# Designing a minibinder for a Sphingobacterium RcnB family protein

Target, an RcnB family protein from Sphingobacterium: MRKIIYFALAIGGLALITPKESSAQHRGNDREWKHEKEHRKYEEKRDKEERKYWEKRDKEDRKYHKKVAKYYRKEYRHGPPAWARAHRYDNRHHVYFRDYKTFYDPYRNGYVYMRNGRWSFSANVPSFMLNVNLGAANIRVVKDVPISRHPEDFYNDYRWD

Starting binder: SIIMLIREILLSIARSLVRMNEELQERLDENGDEFEEENDEIEDMIDEIAYIIMQILFIRSQL

The two are predicted to dock like this:
Amino acid sequence: MRKIIYFALAIGGLALITPKESSAQHRGNDREWKHEKEHRKYEEKRDKEERKYWEKRDKEDRKYHKKVAKYYRKEYRHGPPAWARAHRYDNRHHVYFRDYKTFYDPYRNGYVYMRNGRWSFSANVPSFMLNVNLGAANIRVVKDVPISRHPEDFYNDYRWD
Amino acid sequence: SIIMLIREILLSIARSLVRMNEELQERLDENGDEFEEENDEIEDMIDEIAYIIMQILFIRSQL
């Protein structure tokens, strides 16, 4: 009876000493310290890169939403330009004033015209058009250029006569 | 005639407002991205003045 009990304790003791815990613990601590240090450096670099990415993305989203909000606020507050009614213009396409080589861009809420060989933007009607009855002017509604694109970038792709 | 005088006064006002917008636009062109709030306010002022210019010109065209 008592010999069986001692035998069971011996087996339990052998199982406890099979792993070289002190030797594995000592090497494990040294390797764990080096890995932990390298791991912290990696995480810090990755976290910094992730913050830069999300900050840039957040900035781009804010710029986009600000542009959209500004566009709808102007549309709500003012509606189409006053000359639009005479042309049955819906403020949803670019307009080209044929006699004046001038675009109206509803997305930018302004006018694009040639100045010194370059396209210029003005929020107000250009000075050379101030004495013009825009309600009677010859216009083309530009349906082929997406509203969010600049119509002057496509000027050479179309006939504007 | 009085109507012709009114038409010329309205055009003169519109021209003055255009000059005001040109000065505001110069301010925008001088400012950098760090002036985002000021630039937004200037853009809003330019847009409101441009609207007033168009209303003046529309009234003038009806005379």

All structures and outcomes here are computed, so the labels reflect predicted interface quality rather than measured affinity.

## Both helices and the surface around the target's Leu130

What does R15M + E43R, one replacement in each binder helix, do to the starting design?

Result: The pair is computed to be strongly unfavorable, and no reliable pose emerges. Arg15 only grazes the target's Leu130, while Glu43 forms a salt bridge with its Lys70. Putting arginine opposite that lysine plausibly causes repulsion, though neither replacement is tested alone.

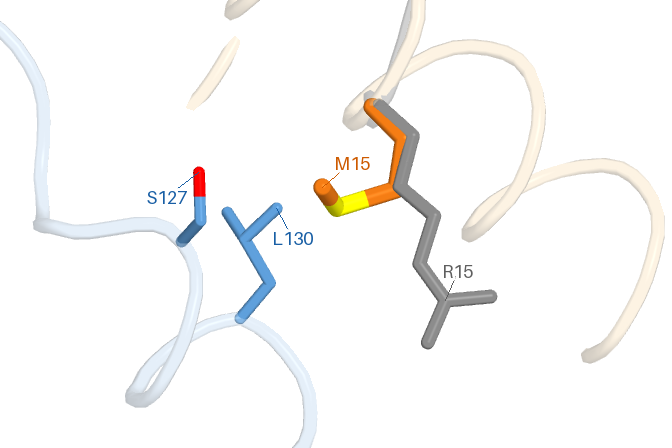
R15M laid onto the earlier pose near Ser127 and Leu130, with the old side chain gray, the new one orange and target residues blue. In every panel, a dashed line is a polar contact in that particular model; the text goes by what most predictions agree on, which may be fewer bonds.

How does R15Y + Y51W, again spanning both helices, compare?

Result: This design is computed to be clearly favorable and becomes the baseline. Tyr15 packs against the target's Leu130, which arginine hardly reached, and Trp51 takes over tyrosine's contact with His78. The binder's Leu11 also picks up the target's Asn131. Broader aromatic packing may explain the gain, but the credit belongs to the pair.

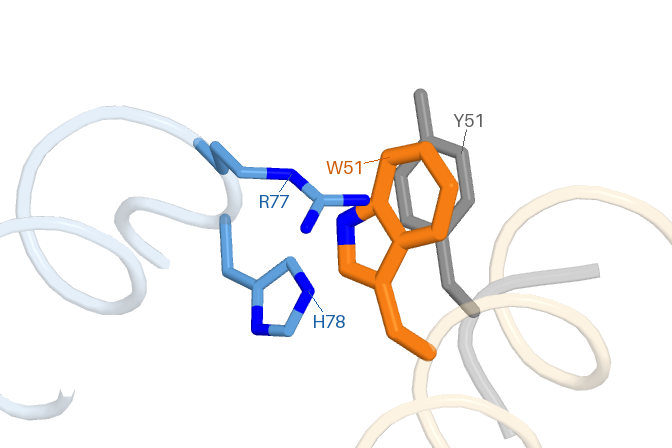
Y51W beside the target's Arg77 and His78.

What about L57F, late in helix 2?

Result: It is computed to be strongly unfavorable. Leu57 rests on the target's Leu130, whereas the phenylalanine design has no dependable pose. A rigid ring may be too bulky for this spot.

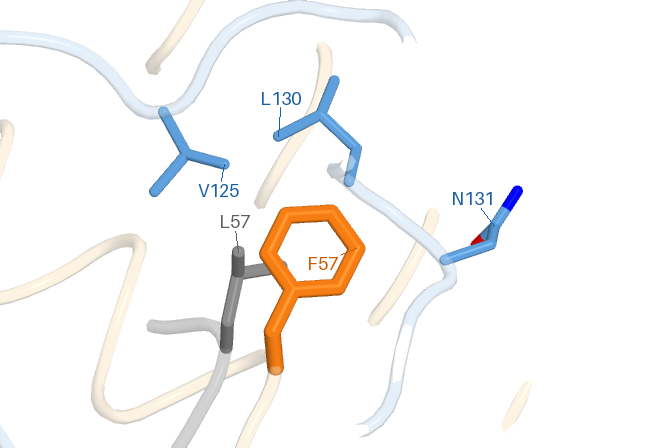
L57F near the target's Val125, Leu130 and Asn131.

How does L11V fare in helix 1?

Result: This small change is computed to be strongly unfavorable. Leu11 packs against the target's Leu130 and Asn131, but valine merely brushes Asn131. The shorter side chain apparently lacks the reach to cover this patch.

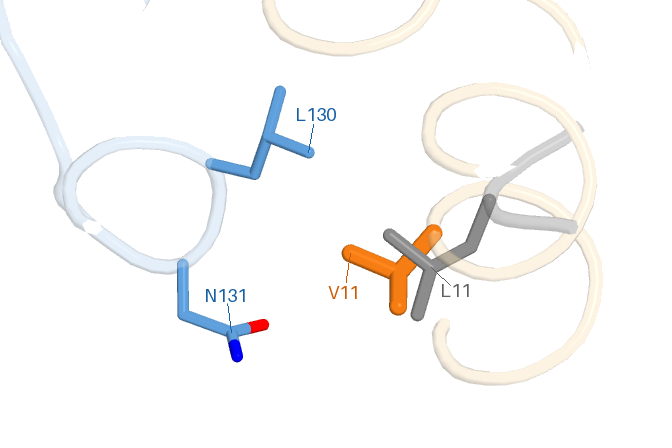
L11V opposite the target's Leu130 and Asn131.

And L11A + I53S, with the second replacement in helix 2?

Result: The combination is computed to be plainly unfavorable. Ala11 loses the target's Leu130 and Asn131, and Ser53 loses isoleucine's packing on Asn124. Elsewhere, the binder's Val18 and Asn21 settle against Asn124, and its Ser61 against Asn133. Those gains might explain why this design suffers less than the valine one.

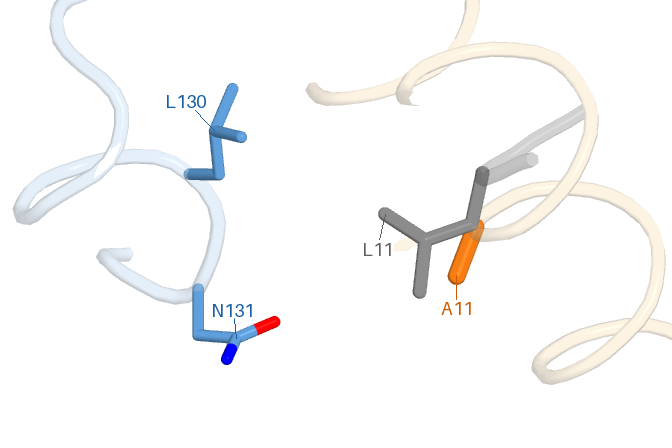
L11A opposite the target's Leu130 and Asn131.

## The acidic stretch and middle of helix 2

What follows from D47G + E48P, midway along helix 2?

Result: These replacements are computed to be strongly unfavorable, leaving the pose uncertain. In the baseline, Asp47 forms a salt bridge with the target's Lys74, while Glu48 pairs with Arg77 and hydrogen-bonds to His78. Both charges disappear, and since glycine and proline destabilize helices, the backbone may suffer too.

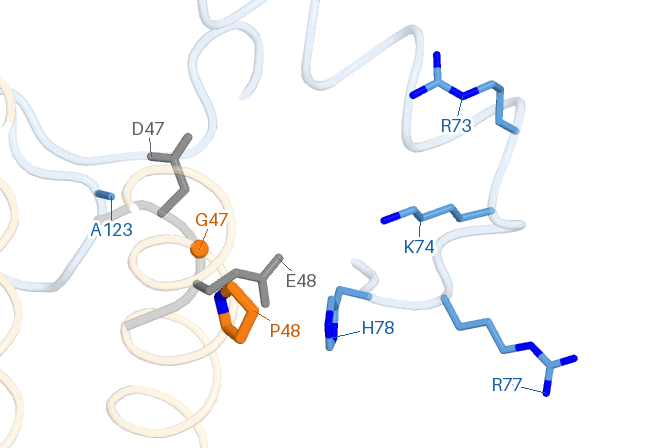
D47G + E48P near the target's Arg73, Lys74, Arg77 and His78.

How does helix 1's N21G combine with helix 2's W51Y + M54E?

Result: Together they are computed to be strongly unfavorable, and the pose shifts. Gly21 loses asparagine's hydrogen bond to the target's Asn124, while Tyr51 still meets His78. Glu54 trades methionine's packing on Ala82, Trp83 and Val125 for contact with Pro81 and a hydrogen bond to Tyr111. The new bond evidently does not make up for the other changes.

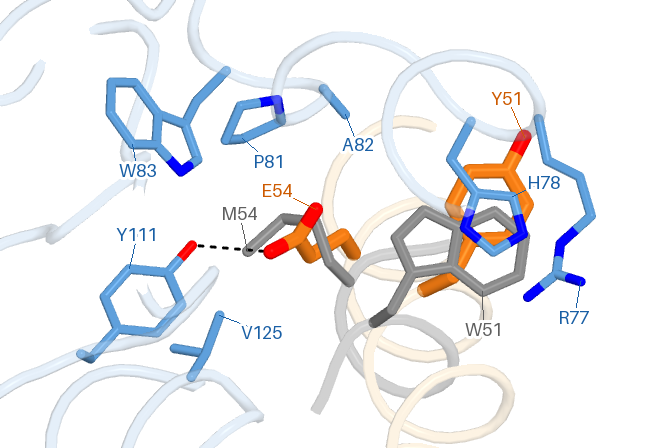
M54E + W51Y among the target's His78, Pro81, Ala82, Trp83, Tyr111 and Val125.

What happens with D44I + D47M, a turn apart on helix 2?

Result: The design is computed to be strongly unfavorable and cannot be placed with confidence. Asp44 bridges to the target's Lys70 and Arg73, and Asp47 to Lys74. Hydrophobic side chains offer these positive charges no partner, a likely reason for the drop.

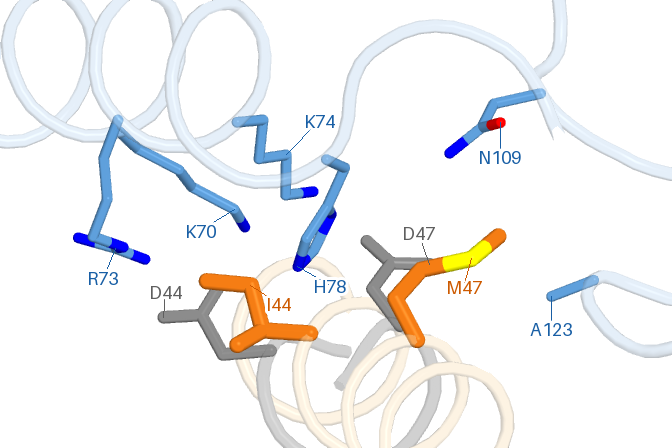
D44I + D47M laid onto the earlier pose near the target's Lys70, Arg73 and Lys74.

## Helix 1 and neighboring positions on helix 2

Does M4E, near the start of helix 1, matter?

Result: It is computed to be neutral, so the baseline stays. Neither methionine nor glutamate makes lasting contact with the target, which probably explains why a new charge is tolerated here.

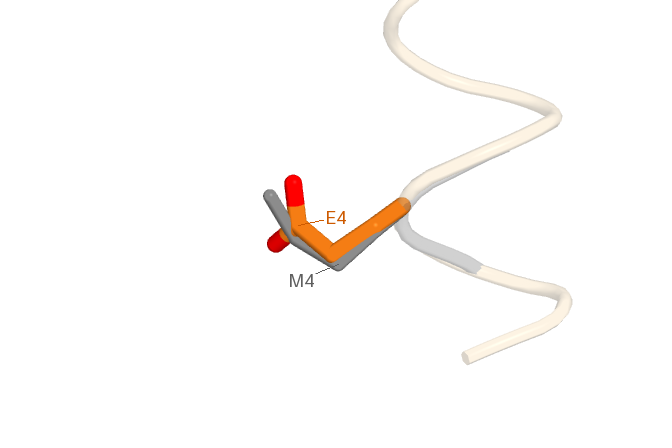
M4E with the old binder laid onto the new pose and no target residue close enough to draw.

How does L11F + E36D + E43R, touching both helices, perform?

Result: The trio is computed to be strongly unfavorable, with no trustworthy pose. Leu11 packs on the target's Leu130 and Asn131, where phenylalanine could cause crowding. Glu36 and Glu43 only skim the target's Lys63 and Lys70 in this baseline, but Arg43 would again put a positive charge near a basic surface. Either problem could contribute.

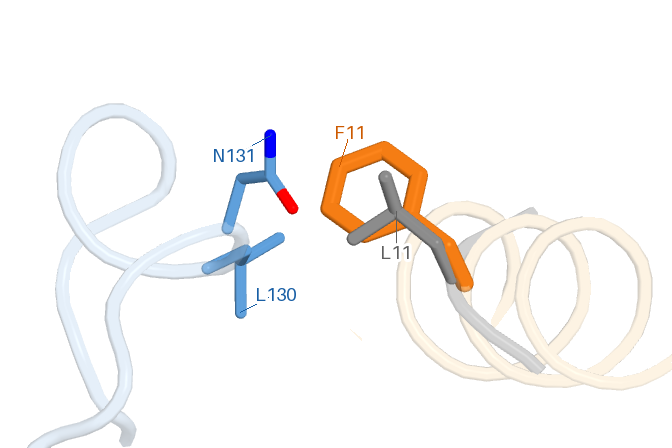
L11F laid onto the earlier pose near the target's Leu130 and Asn131.

What if N21G + A50S + M54E pairs two earlier replacements with a serine in helix 2?

Result: This too is computed to be strongly unfavorable. Gly21 gives up the hydrogen bond to the target's Asn124, and Glu54 again leaves methionine's hydrophobic partners for Pro81 and Tyr111. Ser50 swaps alanine's packing on Ala123 and Asn124 for a hydrogen bond to the Ala123 backbone. The binder's Asp47 and Ser61 gain the target's Asn109 and Asn133, but its Asp44 loses Lys70. Because N21G and M54E only appear together, their effects cannot be separated.

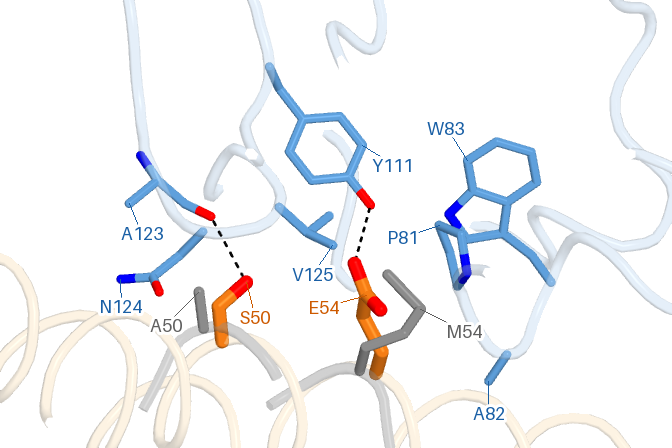
M54E + A50S near the target's Pro81, Tyr111, Ala123 and Asn124.

What comes of A14I + Y15V, side by side in helix 1?

Result: The pair is computed to be strongly unfavorable. Ile14 grazes the target's Leu130 just as alanine does, while Val15 loses tyrosine's packing there. The binder's Leu11 and Val18 also come away from Leu130, and Leu11 from Asn131, although Asn21 gains packing on Asn124. Much of the helix's hydrophobic contact seems to loosen at once.

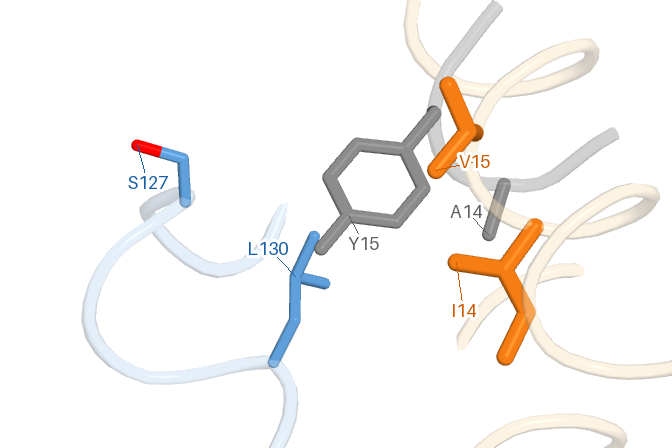
A14I + Y15V facing the target's Ser127 and Leu130.

Where does I46L + E48Y + S61V, all in helix 2, leave the design?

Result: It is computed to be strongly unfavorable. Leu46, like isoleucine, hardly meets the target's Ala123. Val61 packs more closely on Asn133 than serine does, and the binder's Tyr15 gains the target's Ser127. Tyr48, however, loses glutamate's salt bridge to Arg77 and hydrogen bond to His78, the likeliest cause of the decline.

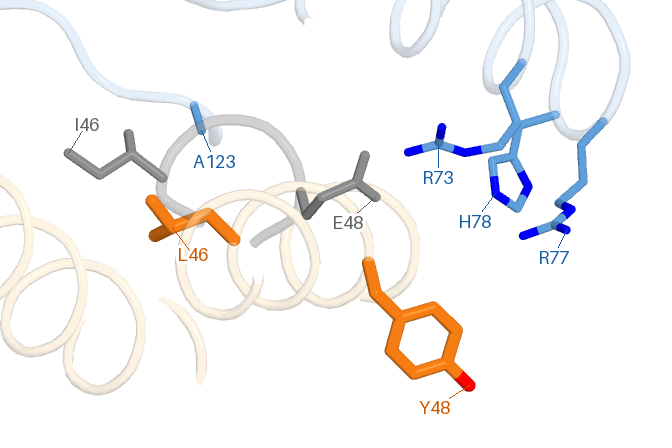
E48Y + I46L near the target's Arg77, His78 and Ala123.

How does Y15H compare in helix 1?

Result: This replacement is computed to be neutral and is not kept. Histidine packs on the target's Leu130 as tyrosine does, suggesting that a flat ring matters more here than tyrosine's hydroxyl.

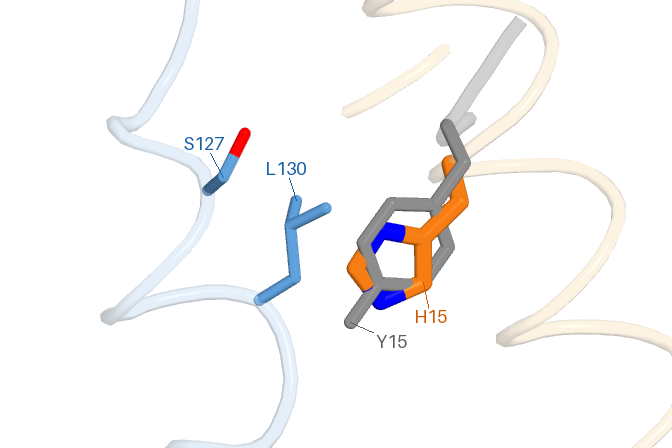
Y15H beside the target's Ser127 and Leu130.

What about helix 1's A14L joined with helix 2's E36V + D47E?

Result: Overall the design is computed to be neutral, and the baseline is unchanged. Leu14 turns a glancing contact with the target's Leu130 into packing, and the binder's Tyr15 gains Ser127 on the target. Val36 drops a faint contact with Lys63, and Glu47 loses aspartate's salt bridge to Lys74. Gains and losses may cancel, or that bridge may matter little.

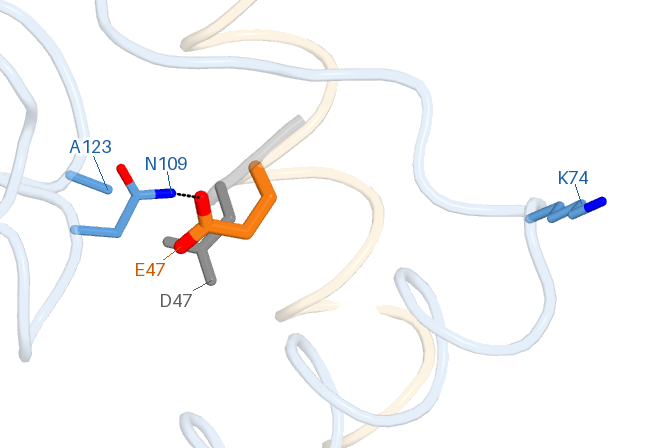
D47E near the target's Lys74, Asn109 and Ala123.

## Along the length of helix 2

What does L57Q do near the end of helix 2?

Result: Glutamine is computed to be clearly favorable, giving a new baseline. Like leucine it packs on the target's Leu130, but it also reaches Leu134 and hydrogen-bonds to the backbone of Met129, Leu130 and Val132. A slender side chain with an amide tip seems well suited to this exposed backbone. The binder's Ala14, Phe58 and Ser61 gain packing, while its Leu11 loses the target's Asn131 and its Val18 loses Leu130.

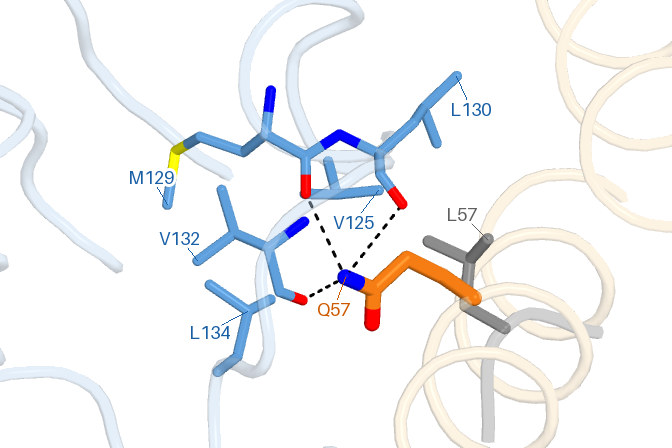
L57Q among the target's Met129, Leu130, Val132 and Leu134.

How do the helix 2 replacements I53T + F58L fare?

Result: They are computed to be plainly unfavorable. Thr53 keeps isoleucine's packing on the target's Asn124 and adds a hydrogen bond, while Leu58 keeps Ala82 but loses phenylalanine's contact with Trp83. The binder's Leu11 and Val18 regain their lost contacts. Reduced hydrophobic bulk may be responsible, though the contacts give no clear answer.

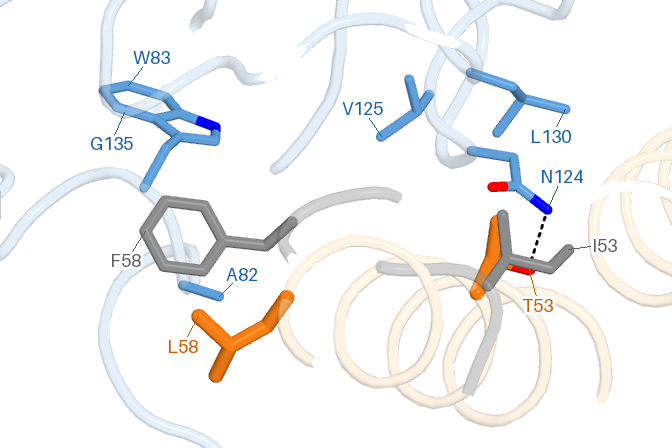
I53T + F58L near the target's Ala82, Trp83 and Asn124.

What is the effect of F35N + D47Q + M54D, in the connecting loop and helix 2?

Result: This set is computed to be clearly favorable and becomes the baseline. Position 35 stays off the target. Gln47 hydrogen-bonds to the target's Asn109, which Asp47 only brushes by this stage. Asp54 gives up methionine's Trp83 and Val125 contacts, but packs on Pro81 and Ala82 and hydrogen-bonds to the Ala82 backbone, a bond the longer glutamate does not make.

The binder's Leu11 regains the target's Asn131, while Gln57 loses Leu130 and Phe58 loses Trp83. The new hydrogen bonds may outweigh those losses, but no single replacement can be credited.

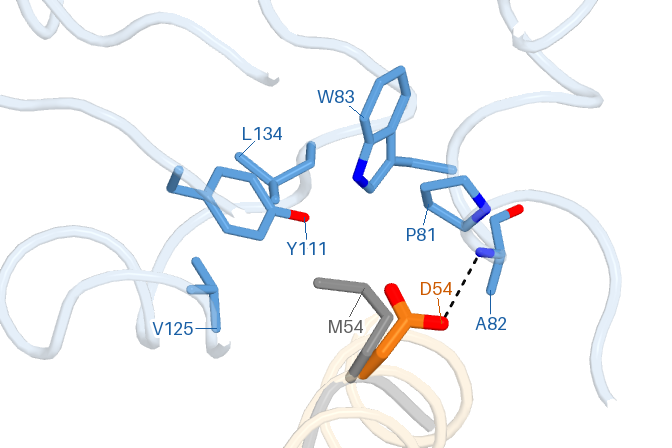
M54D near the target's Pro81, Ala82, Trp83 and Val125.

What does D44Y do in helix 2?

Result: On its own, it is computed to be strongly unfavorable, with no convincing pose. Asp44 forms salt bridges with the target's Lys70 and Arg73, which a bulky, uncharged tyrosine cannot supply. Together with the earlier isoleucine design, this suggests that the position needs its negative charge.

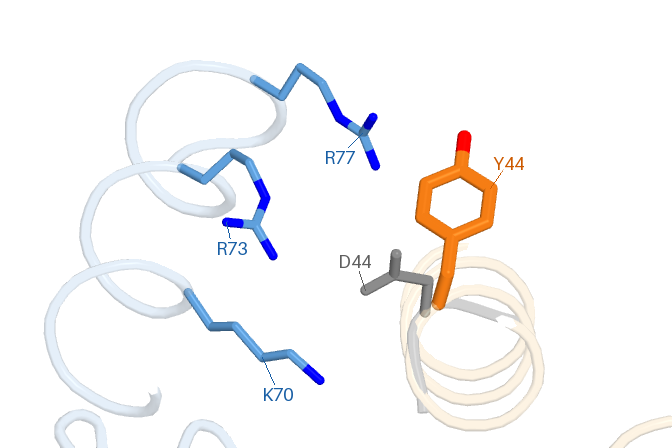
D44Y laid onto the earlier pose near the target's Lys70, Arg73 and Arg77.

## The whole interface

The best design carries R15Y + F35N + D47Q + Y51W + M54D + L57Q. It is computed to be far more favorable than the start, with a confidently predicted interface.

Final binder: SIIMLIREILLSIAYSLVRMNEELQERLDENGDENEEENDEIEDMIQEIAWIIDQIQFIRSQL

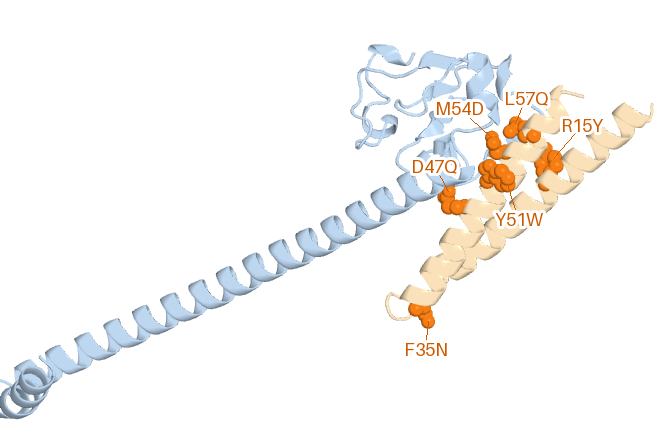
The final complex, with the target pale blue, the binder pale orange and side chains that differ from the start as orange spheres.

The predictions favor an acidic face on helix 2, with Asp40, Glu43, Asp44 and Glu48 meeting the target's Lys66, Lys70, Arg73 and Arg77. The evidence is most direct for Asp44. On helix 1, they favor leucine at 11 and a ring at 15, covering the target's Leu130 alongside the binder's Ala14 and Val18.

Polar side chains appear useful where they reach a partner: Gln57 and Asp54 at the target's backbone, and Asn21, Gln47 and Arg60 at its Asn124, Asn109 and Asn131. The binder's Trp51, Ile53 and Phe58 supply packing on the target's His78, Asn124 and Ala82. Among the retained replacements, only L57Q is tested alone.

The predictions argue against valine at 11, phenylalanine at 57 and tyrosine at 44. Less directly, they discourage arginine at 43, losing the acid at 48, glycine or proline within the helices, and shrinking the side chains at 15, 53 and 58.